Antibody mutations at the surface of a NifU domain

The target is the NIF system FeS cluster assembly NifU N-terminal domain-containing protein from Alphaproteobacteria.

Target sequence: MNDPLYQAEILELAKQGRSIGRLESPTVSARVDNPICGDRITVDLAITEDRITDVGAKVQGCALCQAAAAIIAIESIGTDVDQLTRVRDSVAAYLAGTTAEAALPWTRLANFAPVRDARSRHDCVLLPFKAAANAVATLETVNS

Starting antibody Fv, numbered sequentially along each chain: VH: QITLKESGPTLVKPTQTLTLTCTFSGFSLDIDSPGVSWIRQPPGKALEWLASIFAYDLADYNPSLKSRLTVTKDTSKNQVVLTMTNMDPVDTATYYCAREEKGNFDYWGQGTLVTVSS VL: DIQMTQSPSSLSTSVGDRVTITCRASQDISNDLAWYQQKPGKAPKLLIYDASNLDSGVASRFSGSGSGTDFTFTISSLQPEDVATYFCQQDYTNFYTFGQGTKLEIK

Computed backbone of the complex, before any changes:
Amino acid sequence: MNDPLYQAEILELAKQGRSIGRLESPTVSARVDNPICGDRITVDLAITEDRITDVGAKVQGCALCQAAAAIIAIESIGTDVDQLTRVRDSVAAYLAGTTAEAALPWTRLANFAPVRDARSRHDCVLLPFKAAANAVATLETVNS
Amino acid sequence: QITLKESGPTLVKPTQTLTLTCTFSGFSLDIDSPGVSWIRQPPGKALEWLASIFAYDLADYNPSLKSRLTVTKDTSKNQVVLTMTNMDPVDTATYYCAREEKGNFDYWGQGTLVTVSS
Amino acid sequence: DIQMTQSPSSLSTSVGDRVTITCRASQDISNDLAWYQQKPGKAPKLLIYDASNLDSGVASRFSGSGSGTDFTFTISSLQPEDVATYFCQQDYTNFYTFGQGTKLEIK
């Protein structure tokens, strides 16, 4: 049965998300849990001069969570660390229906369009973006 | 009650393909469910993880064996099937299936010894 | 590939003794380590996950500690039913690896 949330591109991204792997020596890391369903994501970032040079992840969650982690790993390399916080906020606004697809910073994020009508699944999609933003937030303490 | 049980041949000749079935109960491989994994143990040696399968046929494979392994599921029968091609005497081991929860194996089958010999 | 090295490879002690087994990872794996007990002829049983958390129904004499690369498994007072081989396992990556095992015997 074809579930509108789990179309082919999402499932292909989920495969990629499952195989990201952890970084051996990340600059920063963050782990975030969803206390309701027990999903867990850890995001590692390698950072040089405020630019993301590598991404690691361990995703213990649904296919949406896995796909979101893959998108972070694909799109964030070479970007400024501040973009991860902006991406998190953009995805939250997009899923809530307060911004249009054209406002998304990465076109792959549009694969979550079906999730907009599935409010109970918003947190699954957001979990990796929250972890990435949390990892960026710890950068200030590491650099102090 | 959560149970898993391995079934399949106990003797395989070199170069043949091994097919093992894991029949489980007490949980499902639907969306957000735990996974089912295959782990083997050569006599007197360490455990070696082979593969895991989750919802939507999402699967992970041991990179050193990936070209030889296929894992599939039949959720209507609560079964997972492992296929391993080109068997060799070094593949002689007890093969286990186990439930995987957040990277740990909390329920195991009893295991089945597979001998690869001429 | 993350290698897990256990020591000792075997251990013989008396009932009531404190038992300590170590596991070392070839790289930092945070607290992503589990311990299993395998009795002769049986499947492994999960005892400890996330380095220090006891699985449901596991006796309180078992404990784990450590993070990073060095981990310790302890039996506070050895019982006869604890004769087994003990394995550590990392889940830092999706490509799980196990230690070679420590065989525990009673004198």

All structures and binding outcomes here are computed predictions, and none is an experimental measurement.

1. What does heavy Tyr56→Asn do to the starting design? Prediction: binding is reduced. The tyrosine, in CDR-H2, rests against target Tyr6 and Leu11, while the asparagine design cannot be placed reliably on the target. A short polar side chain probably covers this hydrophobic patch poorly. The starting design remains the parent sequence.

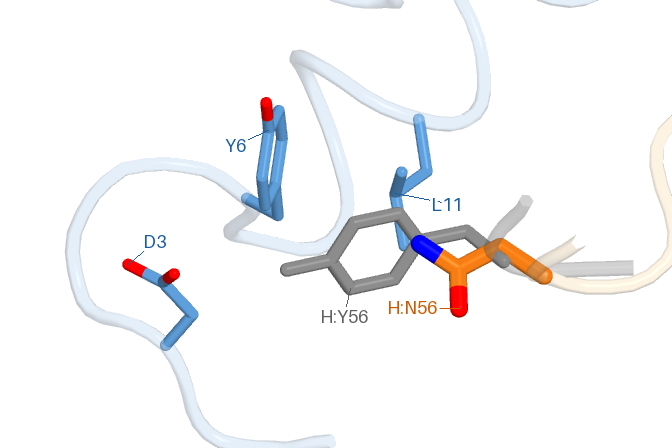
Heavy Tyr56→Asn, with the old side chain in gray, the new one in orange, and target Asp3, Tyr6 and Leu11 in blue. In every panel, a dashed line is a polar contact in that particular model; the discussion ignores those that don't recur across predictions.

2. How does heavy Ile31→Leu + light Asp32→Gly fare? Prediction: it comes out behind. In the parent sequence, heavy Ile31 of CDR-H1 touches target Tyr6, and light Asp32 of CDR-L1 forms salt bridges with target Arg22 and Arg31. The new design has no dependable binding arrangement. Losing the charge is a plausible cause, though the leucine may contribute.

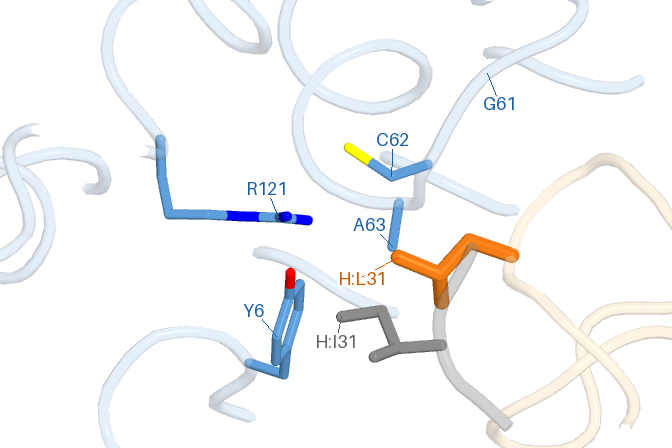
Heavy Ile31→Leu, overlaid on the parent pose with target Tyr6, Cys62 and Arg121.

3. What about heavy Asp32→Leu + light Asp32→Gly? Prediction: the modelled interface deteriorates, and the antibody's position becomes uncertain. Heavy Asp32, in CDR-H1, pairs with target Arg121 in the parent sequence, so both mutations remove an acid facing arginine. Neither replacement can form a salt bridge, which may explain the result.

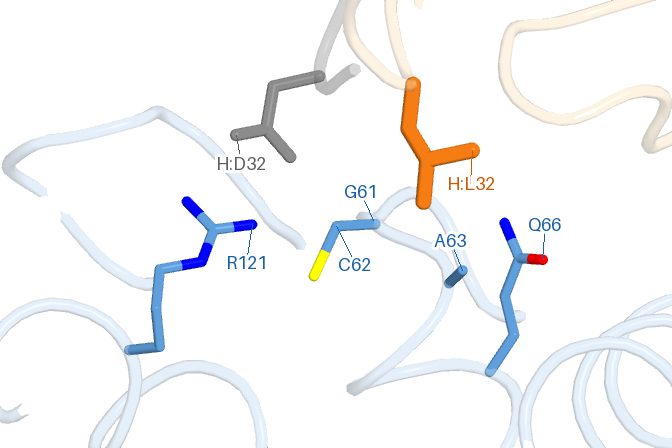
Heavy Asp32→Leu, superimposed on the parent pose with target Cys62, Ala63 and Arg121.

4. Where does heavy Glu101→Tyr + light Tyr92→Glu lead? Prediction: it comes out ahead and becomes the parent sequence. Light residue 92, in CDR-L3, stays against target Arg22 and trades a hydrogen bond to the target Leu23 backbone for a salt bridge with that arginine. Heavy residue 101, in CDR-H3, makes no consistent contact in either form. Elsewhere, light Asp32 pairs with target Lys58, and heavy Leu58 reaches target Lys15. An acid may be more useful beside the arginine, but the mutations' effects cannot be separated.

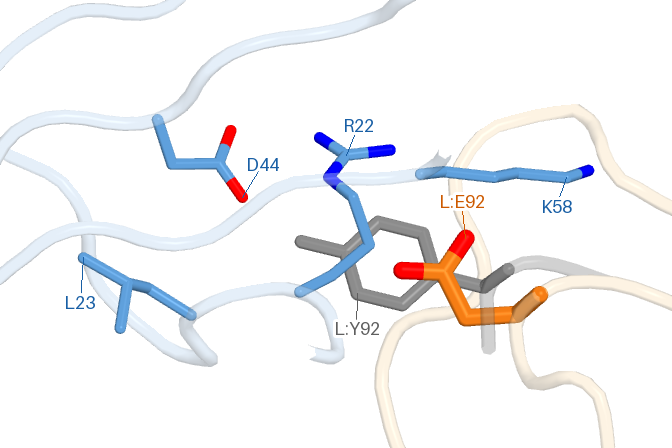
Light Tyr92→Glu with target Arg22, Leu23 and Lys58.

5. What follows from heavy Tyr101→Lys + light Asp32→Glu? Prediction: the pair is expected to impair binding, and no trustworthy pose emerges. Glutamate keeps the charge that pairs with target Lys58, but its extra length may fit badly. Heavy Tyr101 has no stable contact to lose, although lysine there could be unwelcome near so basic a surface.

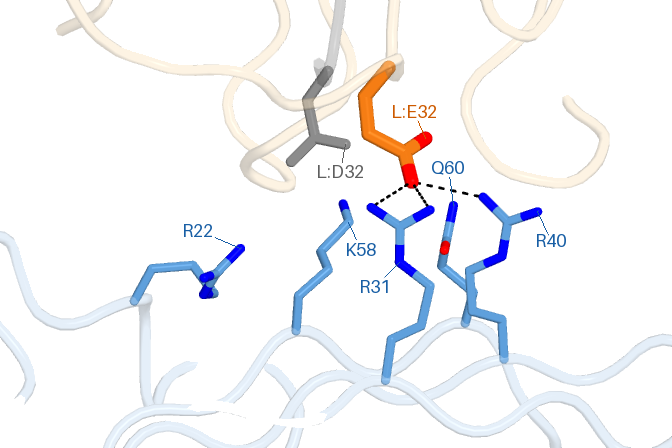
Light Asp32→Glu with target Arg22, Arg31 and Lys58.

6. How does heavy Asp32→Asn + light Asp50→Ser compare? Prediction: it falls far behind, without a reliable placement. In the parent sequence, heavy Asp32 touches target Cys62 and pairs with target Arg121, while light Asp50 of CDR-L2 pairs with target Arg40. Both replacements are polar but neutral, suggesting that charge matters at one or both sites.

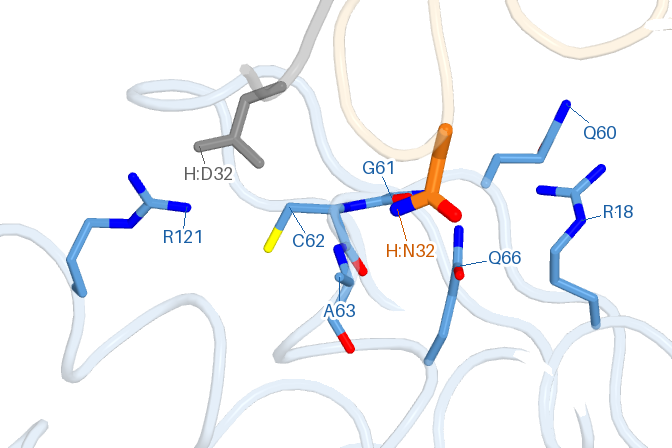
Heavy Asp32→Asn, overlaid on the parent pose with target Cys62, Ala63 and Arg121.

7. What happens with heavy Gly35→Ile? Prediction: the modelled interface improves, and the mutation is carried forward. The glycine, in CDR-H1, has no lasting contact, and isoleucine only grazes target Arg18 and Gly61. Heavy Asp32, Phe54 and Tyr101 gain packing against target Tyr6, Gln66 and Gly38, respectively, while heavy Lys102 and light Asp32 give up some contacts. The isoleucine's own contacts explain little, so it may act by reshaping or stiffening the loops.

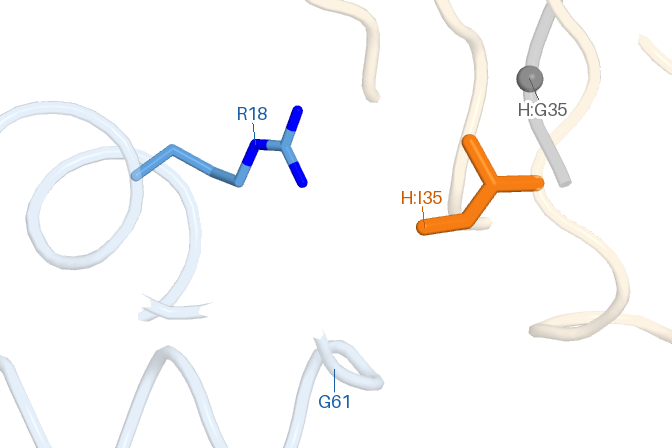
Heavy Gly35→Ile with target Arg18 and Gly61.

8. What is the effect of heavy Lys102→Met + light Glu92→Tyr? Prediction: binding is improved, giving a new parent sequence. The lysine, in CDR-H3, lies against target Gly38 and Arg40, bringing like charges together. Methionine keeps that packing and extends it to target Asp33 and Pro35, plausibly relieving repulsion, though the backbone hydrogen bond to target Gln60 goes. The restored light Tyr92 meets target Arg22 through packing and a backbone hydrogen bond in place of the salt bridge. Light Asp32 also loses its salt bridge to target Lys58. Either mutation could supply the gain.

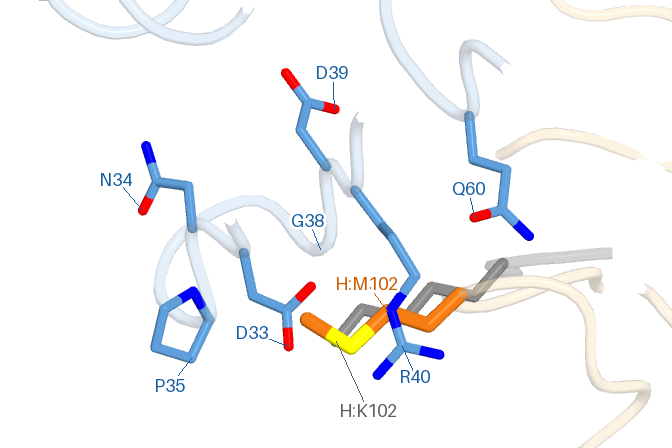
Heavy Lys102→Met with target Asp33, Pro35, Gly38 and Arg40.

9. What should we expect from heavy Ile31→His + heavy Tyr56→Met? Prediction: this design comes out behind. Histidine settles against target Tyr6, whereas isoleucine only brushes target Asp3, but methionine loses the tyrosine's hold on target Tyr6 and Leu11. Heavy Ile35 also loses packing against target Gln60. Together with the first design, this suggests that the tyrosine is hard to replace.

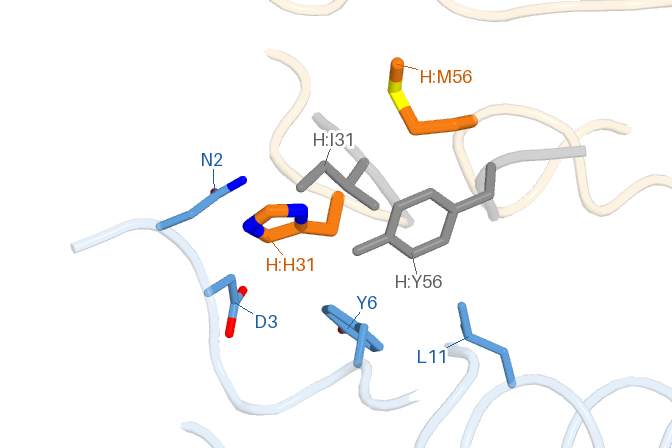
Heavy Ile31→His + heavy Tyr56→Met with target Asp3, Tyr6 and Leu11.

10. How does the complex respond to heavy Ile35→Lys + heavy Met102→Lys? Prediction: binding is greatly reduced, with no convincing pose. In the parent sequence, the isoleucine lies against target Gln60, and the methionine covers the patch around target Gly38 and Arg40. The lysines probably bring back the repulsion from that arginine and put charge where nonpolar packing serves better.

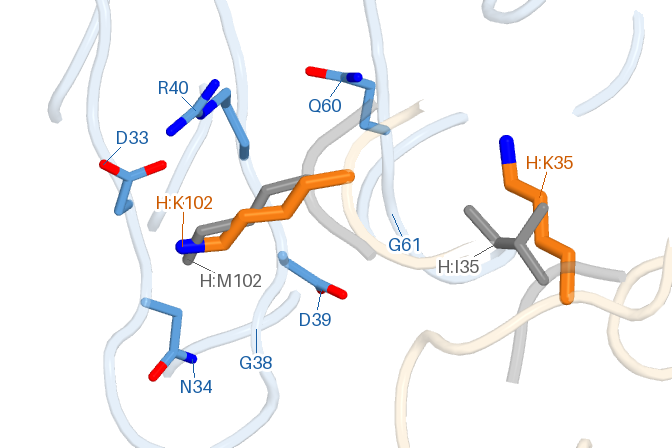
Heavy Ile35→Lys + heavy Met102→Lys with target Gly38, Arg40 and Gln60.

11. What comes of light Asn31→Asp + light Asp91→Ser? Prediction: the pair is expected to improve binding, and both mutations join the parent sequence. In CDR-L1, aspartate turns a glancing contact with target Arg31 into a salt bridge. In CDR-L3, serine preserves the backbone hydrogen bond to target Lys58, which needs no acidic side chain. Light Tyr96 gains a hydrogen bond to the same lysine, while heavy Met102 leaves target Pro35. The new charge pair is a likely contributor, although it is not tested alone.

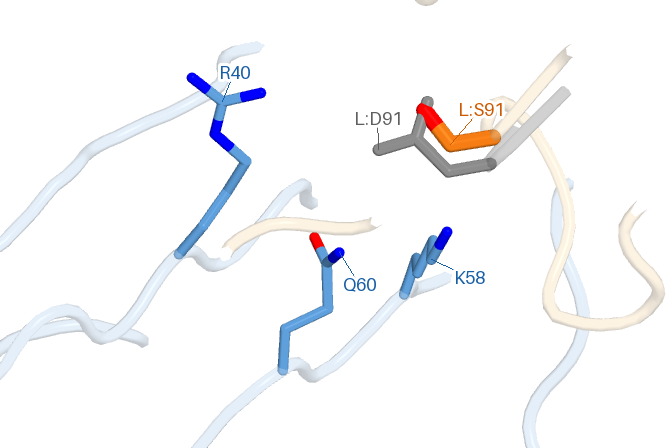
Light Asp91→Ser with target Arg40, Lys58 and Gln60.

12. Where does heavy Tyr56→Trp + light Asp50→Pro leave us? Prediction: the modelled interface deteriorates sharply. Tryptophan fails to keep the tyrosine's contact with target Leu11, and proline merely skims target Arg31 and Arg40, where aspartate forms salt bridges. Heavy Asp32 also loses contacts with target Tyr6, Cys62 and Ala63. The bulkier ring, the missing charge and proline's rigid backbone could each play a part.

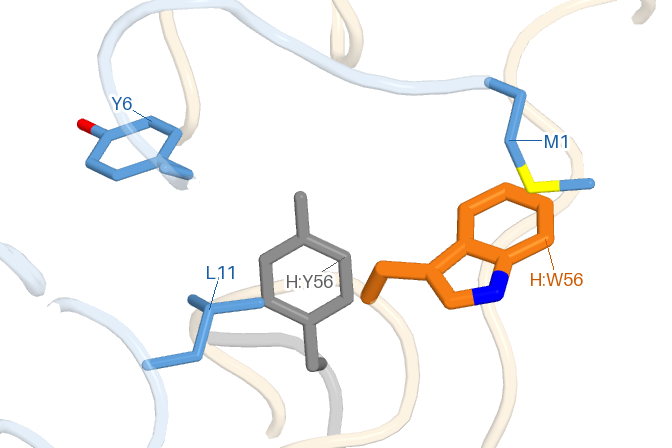
Heavy Tyr56→Trp with target Met1, Tyr6 and Leu11.

13. What does heavy Asp60→Pro bring? Prediction: it comes out far behind. The aspartate, in CDR-H2, forms a salt bridge with target Arg18, and the proline design finds no well-defined placement. Proline removes both the charge and a backbone hydrogen bond donor, so lost pairing or local distortion may be responsible.

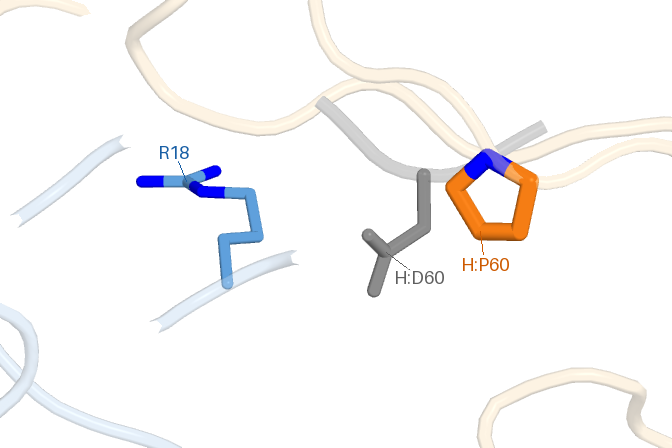
Heavy Asp60→Pro with target Arg18.

14. How does light Asp32→Ala + light Tyr92→Phe turn out? Prediction: binding is strongly reduced. Alanine loses the salt bridge to target Arg31 and makes no steady contact in its place. Phenylalanine still leans on target Arg22, but without the hydrogen bonds seen with tyrosine. Packing alone seems insufficient among these arginines, though each mutation's share is unknown.

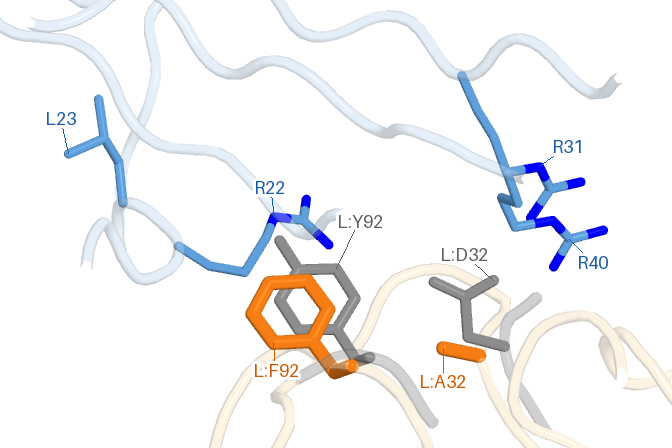
Light Asp32→Ala + light Tyr92→Phe with target Arg22 and Arg31.

The best overall is design 11, far ahead of the start in the prediction and with a confidently modelled interface. It carries heavy Gly35→Ile + heavy Glu101→Tyr + heavy Lys102→Met + light Asn31→Asp + light Asp91→Ser.

Final sequence: VH: QITLKESGPTLVKPTQTLTLTCTFSGFSLDIDSPIVSWIRQPPGKALEWLASIFAYDLADYNPSLKSRLTVTKDTSKNQVVLTMTNMDPVDTATYYCAREYMGNFDYWGQGTLVTVSS VL: DIQMTQSPSSLSTSVGDRVTITCRASQDISDDLAWYQQKPGKAPKLLIYDASNLDSGVASRFSGSGSGTDFTFTISSLQPEDVATYFCQQSYTNFYTFGQGTKLEIK

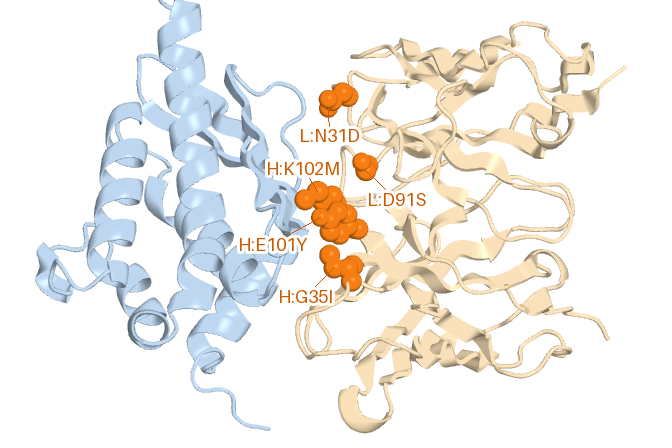
The final complex, with the target in pale blue, the antibody in pale orange, and side chains that differ from the start as orange spheres.

What, then, does this target want? The predictions favor aspartates facing its arginines: heavy Asp32 at target Arg121, heavy Asp60 at target Arg18, and light Asp31, Asp32 and Asp50 around target Arg31, with light Asp50 also reaching target Arg40.

They also favor uncharged packing residues: heavy Tyr56 on target Leu11, heavy Ile35 on target Gln60, and heavy Tyr101 and Met102 around target Gly38. Light Tyr92 offers both a ring and hydrogen bonding to target Arg22, while a small serine suffices at light position 91, where the backbone makes the contact.

The predictions discourage neutralizing the aspartates that face arginine, putting proline in their place, adding lysine near this basic surface, or replacing heavy Tyr56. Most of these preferences come from paired mutations, and only those for heavy Ile35, Tyr56 and Asp60 are supported by a mutation made alone.